# Mutations in a minibinder directed at Ribonuclease VapC

The target is Ribonuclease VapC from Rhizobiaceae.

Target sequence: MRFMLDTNIVSAIVRDPRGKVFERLAEVGEQNVFISIITHGEVWYGVKKNGSEELARKVAAVTRRFYVAPLNLPVDQRYADIRQALRQGKNIGPNDLWIAAHALVLDAVLVTNNESEFSRVPGLKIENWLR

Starting binder sequence: MDREGYLREKEEIVEELYRVYKRALKEASDEEARRDAEHLVNRAASSFKVAGNGTDALVESNVQVIRDMGIPPEDVEEGRRILLKFREIWKKYQ

Predicted starting complex, target first:
């Protein structure tokens, strides 16, 4: 089983290194966990926006633990399929749509605290490690 | 194959990498060096599992983590050798 952490989950590790996410990482094993390049970019945008050297150091220490998976074919086709399927409903954030497509193509469980948004994506396996 | 064998060989890799970190990161405690070595080996395992293979490009992406820690080039090269060895161990037990 492989687990893809979304941006909010990575941020939660940064804020609380010994919290609920830490406990779940230990249970599932870090060798089974990774992040999307989209998530990596969002986390580092948060660092750039904040400007704090301390935050940069903390984020670097956390993110270097995780493999950052690139976007490869056919994530683009899956993105298009999901976008078309959800065109009439409440908007899913553009990056969240890429993250969902990425998790589906890699057959990963998406770890997120945004269950309401991601539950709309057909076939996406979801866990919430902040509950 | 043999999960016990895999875990034993993986731990040997962690030990080798720990020694590189301990030598090269003079201010790191034994605990910090071991933890960082464990993290990197787990990151490498995840990268191979997610990609479904162990290309030279994937190995180099893990070597970059070593380089980003500010480790001298000669020690980065030893780290690369250790990660290449781990890739072969990972393949053996697939």
């Amino acid at each position: 089983m492989r687990f893809m952490l979304d941006t909010n989950i990575v941020s939660a590790i940064v804020r609380d290194p010994r919290g609920k996410v830490f406990e779940r990482l230990a249970e599932v094993g870090e060798q089974n966990v990774f992040i999307s390049i989209i998530t990596h970019g969002e986390v580092w945008y948060g660092v750039k926006k904040n400007g704090s050297e301390e935050l940069a150091r903390k984020v670097a220490a956390v993110t270097r633990r995780f493999y950052v998976a690139p976007l490869n074919l056919p994530v683009d086709q899956r993105y298009a399929d999901i976008r078309q399927a959800l065109r009439q409903g409440k908007n899913i954030g553009p990056n969240d749509l890429w993250i969902a497509a990425h998790a589906l193509v890699l057959d990963a469980v998406l770890v997120t605290n945004n269950e309401s948004e991601f539950s709309r994506v057909p076939g996406l396996k979801i866990e919430n490690w902040l509950r | 194959m043999d999960r016990e064998g895999y875990l034993r060989e993986k731990e040997e890799i962690v030990e080798e990498l720990y020694r590189v970190y301990k030598r090269a990161l003079k201010e790191a405690s034994d605990e910090e060096a071991r933890r960082d070595a464990e993290h990197l080996v787990n990151r490498a395992a995840s990268s191979f599992k997610v990609a479904g293979n162990g290309t030279d490009a994937l190995v180099e992406s893990n070597v970059q983590v070593i380089r980003d820690m500010g480790i001298p080039p000669e020690d980065v090269e030893e780290g690369r050798r250790i990660l290449l060895k781990f890739r072969e161990i990972w393949k053996k037990y697939q």

All structures and outcomes described here come from computation, not experiment.

## Lys49 to Leu

Mutating binder Lys49 to Leu, in helix 2, gives a predicted gain. Lysine hydrogen-bonds to target Asn32 and, through its backbone, to Arg2. Leucine only grazes these residues and Gln31, and binder Val50 also loses its backbone bond to Arg2. The contacts do not explain the improvement, though removing a positive charge near the target's arginine may contribute. This mutant becomes the parent sequence.

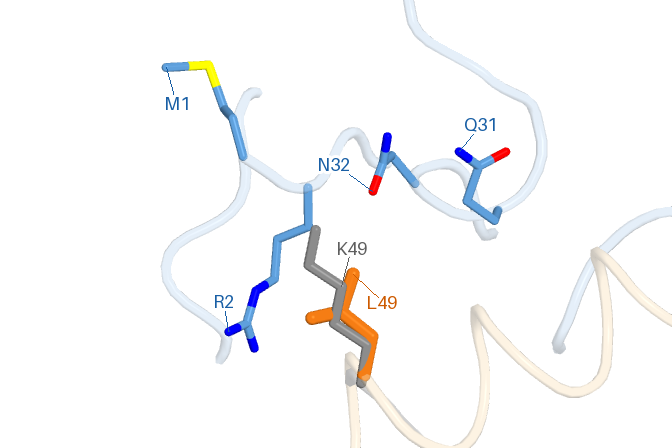
Lys49 to Leu near target Arg2, Gln31 and Asn32, with the old side chain in gray, the new one in orange and target residues in blue. Each close-up shows one of several predicted models, with close polar atoms joined by dashes; some don't hold up in repeat predictions, and the text doesn't count them.

## Ser46 to Thr

Changing Ser46 to Thr in helix 2 is predicted to destabilize the complex greatly. Serine rests against target Gln31 and hydrogen-bonds to the backbone of Val33. Threonine bonds to the Gln31 backbone instead and touches Tyr67. Binder Arg43 and Met69 gain contact with target Arg64, but Val50 loses target Leu106. The added methyl group seems to disturb a close fit, and serine is kept.

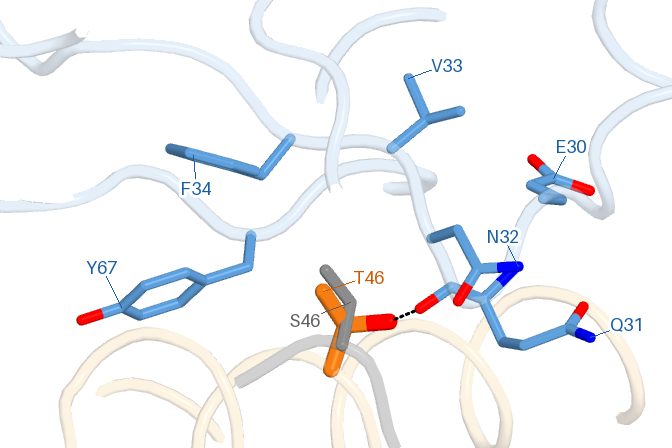
Ser46 to Thr, with target Glu30 through Phe34 and Tyr67.

## Asp36 to Glu

The mutation Asp36 to Glu, also in helix 2, is expected to help. Both acids form a salt bridge with target Arg64, so the contact itself is unchanged. Glutamate's extra methylene plausibly lets the carboxylate meet the arginine at a better distance or angle. Glu36 joins Leu49 in the parent sequence.

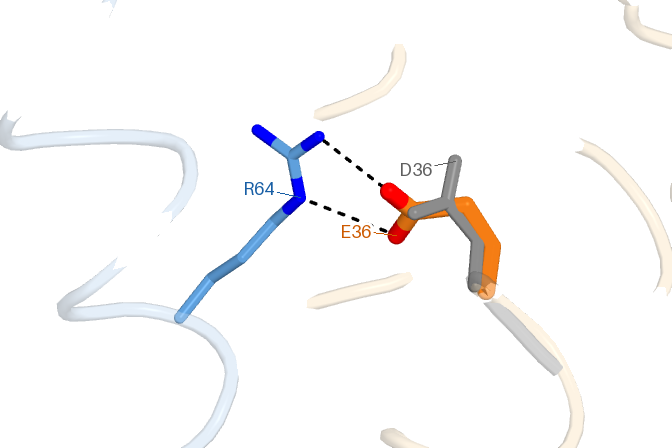
Asp36 to Glu beside target Arg64.

## Leu49 to Ile

Replacing Leu49 with Ile leaves predicted binding essentially unchanged. Isoleucine sits more fully against target Arg2 and Gln31 than leucine does, while a hydrogen bond between the backbones of binder Ser46 and target Gln31 disappears. These effects may cancel. The parent sequence retains leucine.

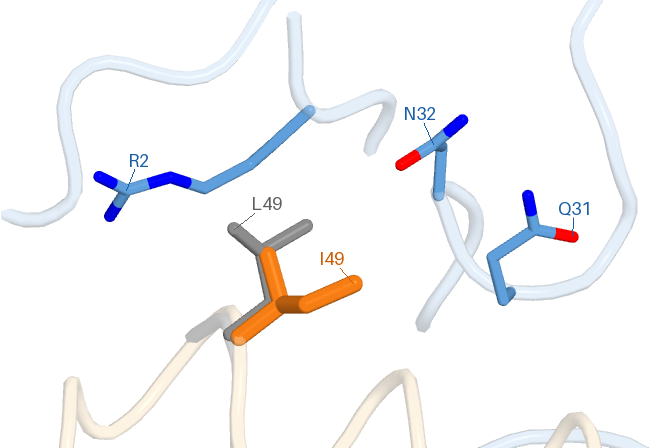
Leu49 to Ile, with target Arg2, Gln31 and Asn32.

## Ser46 to Asp

A large predicted loss follows from Ser46 to Asp. Serine lies against target Gln31 and bonds to the backbones of both Gln31 and Val33, whereas the mutant cannot be placed reliably on the target. Aspartate is larger and, unlike a hydroxyl, cannot donate a hydrogen bond when charged. Together with the threonine result, this suggests a site suited to a small, unbranched donor.

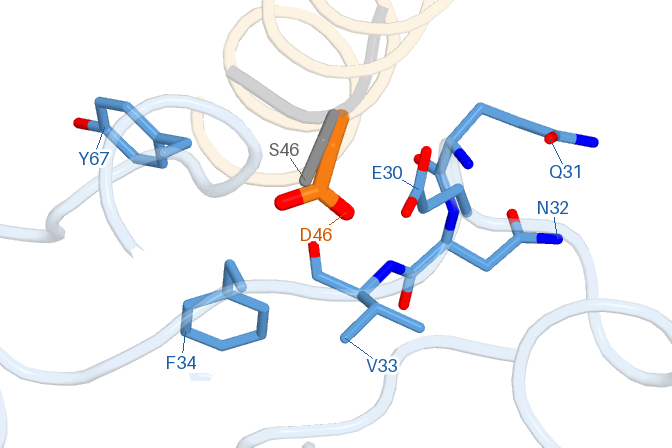
Ser46 to Asp, with the mutant laid onto the parent's pose beside target Glu30 through Phe34 and Tyr67.

## Glu36 to Gly

Glu36 to Gly is expected to hurt. The salt bridge with target Arg64 vanishes, and glycine makes no lasting contact in its place. Losing the charge pair is the simplest explanation, although glycine's flexibility may also weaken helix 2. Glutamate stays.

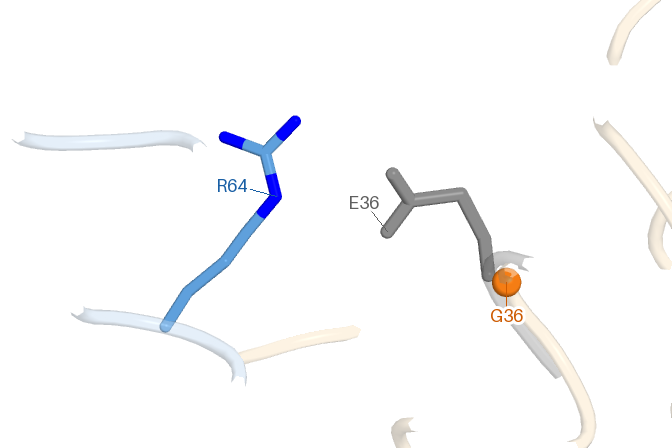
Glu36 to Gly beside target Arg64.

## Arg43 to Val

The helix 2 mutation Arg43 to Val brings a large predicted loss. Arginine lies along target Arg65, Phe66 and Tyr67 and hydrogen-bonds to the Phe66 backbone. Valine touches the same residues but has no side-chain donor, and binder His39 also loses its bond to target Glu30. Nonpolar contact alone appears insufficient here, so arginine remains.

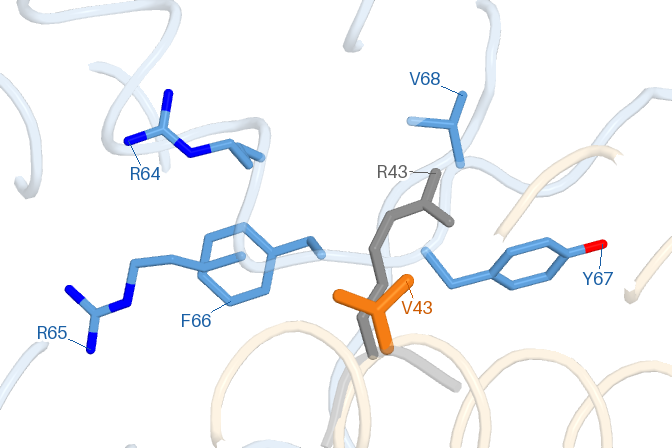
Arg43 to Val, with target Arg64 through Val68.

## Leu58 to Tyr

Leu58 to Tyr, in helix 3, is predicted to destabilize the complex. Leucine leans on target Tyr67, but the bulkier tyrosine finds no consistent partner. Binder Arg3 and Leu7 now meet target Asp107, the former through a salt bridge, and Lys10 approaches the like-charged target Arg2. Meanwhile, binder His39 and Arg43 lose their hydrogen bonds, and Asn42 leaves target Gln31. The ring seems to force a less favorable arrangement, and the mutation is dropped.

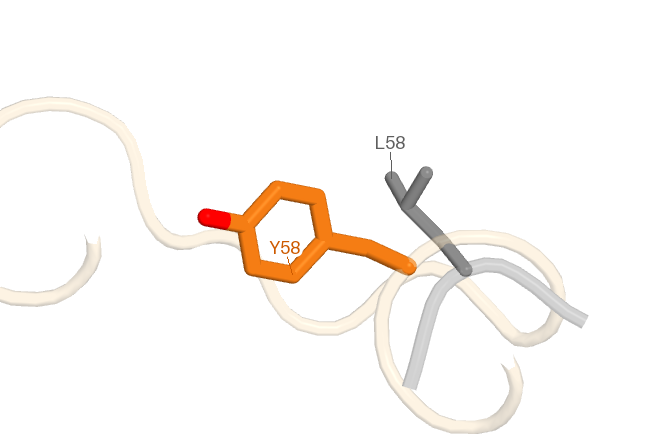
Leu58 to Tyr, with the old binder laid onto the new pose and no target residue near enough to draw.

## Ser47 to Lys

Mutating Ser47 to Lys in helix 2 is expected to hurt badly. Both side chains contact target Tyr67, but in the mutant binder Leu58 no longer does. The long, charged lysine probably crowds a space where serine lets both helices reach the target's ring. Serine is retained.

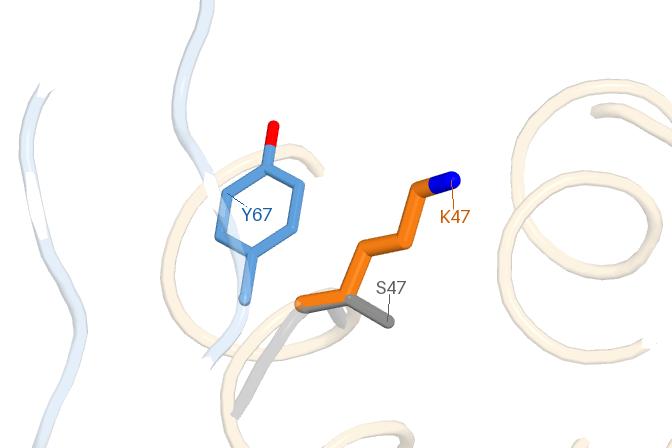
Ser47 to Lys beside target Tyr67.

## Glu36 to Phe

With Glu36 to Phe, the outcome is a predicted loss. Phenylalanine merely brushes target Arg64, with which glutamate forms a salt bridge, and the bond from binder His39 to target Glu30 also goes. Since both glycine and phenylalanine fall short of glutamate, negative charge seems to matter more here than bulk.

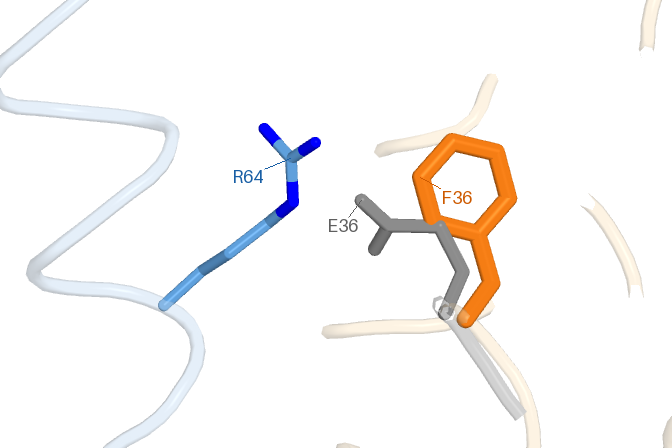
Glu36 to Phe beside target Arg64.

## Arg43 to Gln

Arg43 to Gln is predicted to destabilize the complex severely. Arginine spans target Arg65 through Tyr67 and bonds to the Phe66 backbone, while the mutant has no dependable binding position, so its contacts cannot be assessed. Glutamine can donate hydrogen bonds but, like valine, is shorter and uncharged. Arginine's reach and guanidinium group may both be needed.

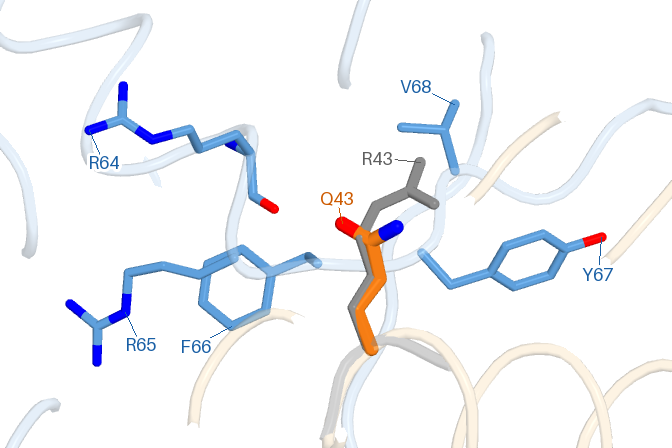
Arg43 to Gln, with target Arg64 through Val68.

## Ile71 to Thr

The loop mutation Ile71 to Thr is predicted to be about neutral. Neither side chain maintains contact with the target, which probably explains why the change in polarity matters little. The parent sequence keeps isoleucine.

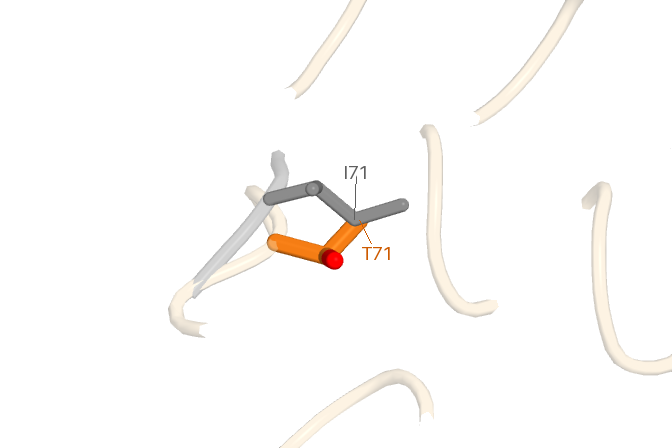
Ile71 to Thr, with no target residue close enough to show.

## Ser61 to Asp

Ser61 to Asp, in helix 3, is predicted to stabilize the complex. Serine has no persistent target contact, and aspartate only skims target Tyr67. So faint a contact does not account for the gain, though the added negative charge might suit a target surface that includes Arg64 and Arg65. Asp61 enters the parent sequence alongside Glu36 and Leu49.

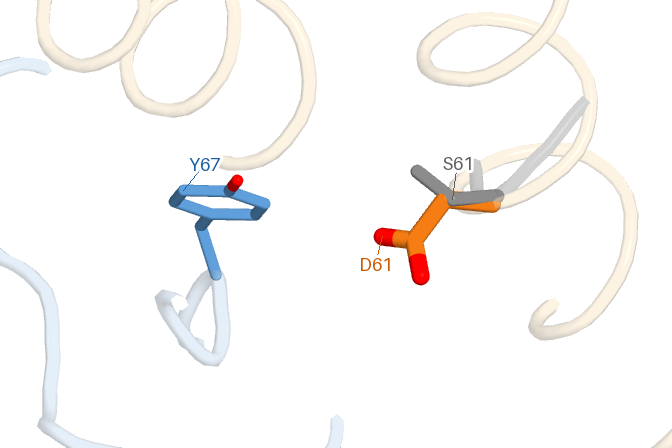
Ser61 to Asp beside target Tyr67.

## His39 to Lys

Exchanging His39 for Lys in helix 2 produces a large predicted loss. Histidine hydrogen-bonds to target Glu30 and rests against Arg65. Lysine holds neither contact, and the binder settles differently on the target. Although lysine could in principle pair with Glu30, its charge may be unwelcome beside Arg65, where a flat, largely neutral ring fits. Histidine stays.

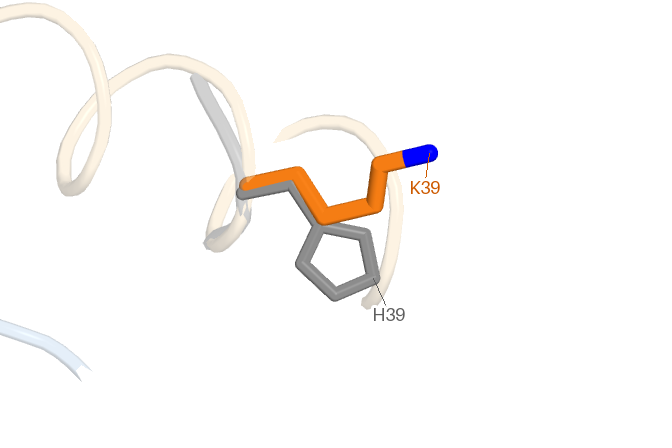
His39 to Lys, with the old binder superimposed on the new pose and no target residue within drawing range.

## Lys10 to Gln

In helix 1, Lys10 to Gln is expected to hurt substantially. Lysine makes only glancing contact with target Gln31, and glutamine makes none that persists. This small difference does not explain so large an effect. Lysine is kept.

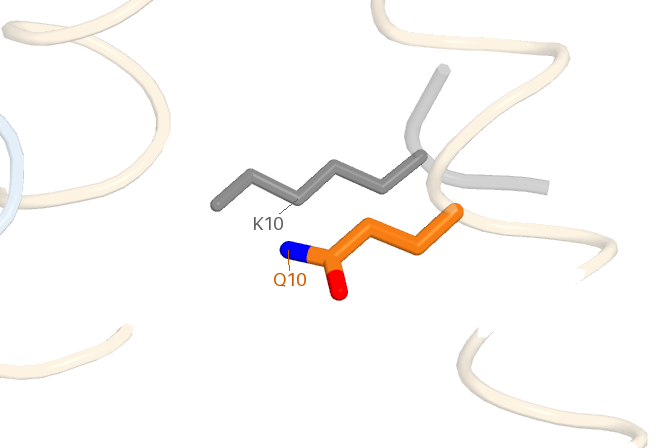
Lys10 to Gln, with the old binder laid onto the new pose and no target residue near enough to show.

## Leu58 to Tyr in the Asp61 background

Repeating Leu58 to Tyr on the parent sequence that now carries Asp61 gives a large predicted loss. Contact with target Tyr67 again disappears at this position. Binder Glu11, Tyr18 and Leu49 gain contacts with target Met1, Gln31 and Arg2, respectively. However, binder Arg43 loses its bond to the target Phe66 backbone, and Val65 and Met69 come away from target Arg64. In both backgrounds, the new contacts apparently fail to compensate for those surrendered.

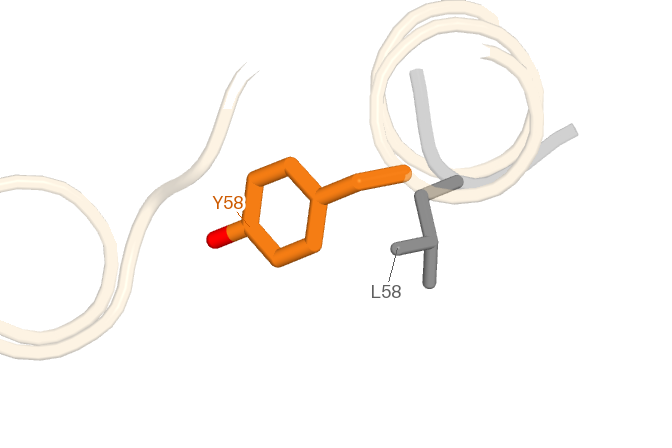
Leu58 to Tyr in the Asp61 background, with the old binder laid onto the new pose and no target residue close enough to draw.

## The resulting design

The best design combines Asp36 to Glu, Lys49 to Leu and Ser61 to Asp. It shows a large predicted gain over the starting binder, and its interface is modelled with confidence.

Final binder sequence: MDREGYLREKEEIVEELYRVYKRALKEASDEEARREAEHLVNRAASSFLVAGNGTDALVEDNVQVIRDMGIPPEDVEEGRRILLKFREIWKKYQ

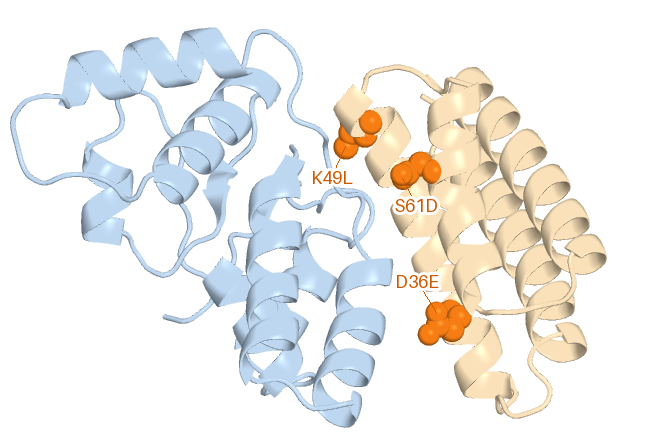
The whole final complex, with the target in pale blue, the binder in pale orange and side chains that differ from the start as orange spheres.

## What the target asks of a binder

The predictions favor a binder whose helix 2 lies across target Glu30 to Phe34 and Arg64 to Tyr67. Binder position 36 calls for an acid, preferably glutamate, to pair with target Arg64. His39 and Arg43 appear to anchor the helix by bonding to target Glu30 and the Phe66 backbone. Small serines suit position 46, against the target backbone, and position 47, beside target Tyr67, which binder Leu58 meets from helix 3.

Binder Asn42 against target Glu30 and Gln31, Val50 against Phe34, Tyr67 and Leu106, and Val65 and Met69 against Arg64 complete the modelled interface, although these positions are untested. At the margins, the predictions favor leucine or isoleucine at binder position 49, aspartate at 61 and lysine at 10, for reasons the contacts leave unclear.

The changes to avoid, on these predictions, are removing the acid at 36, replacing histidine with lysine at 39, shortening the arginine at 43, enlarging either serine and putting tyrosine at 58. New contacts elsewhere are not expected to make up for disturbing these positions.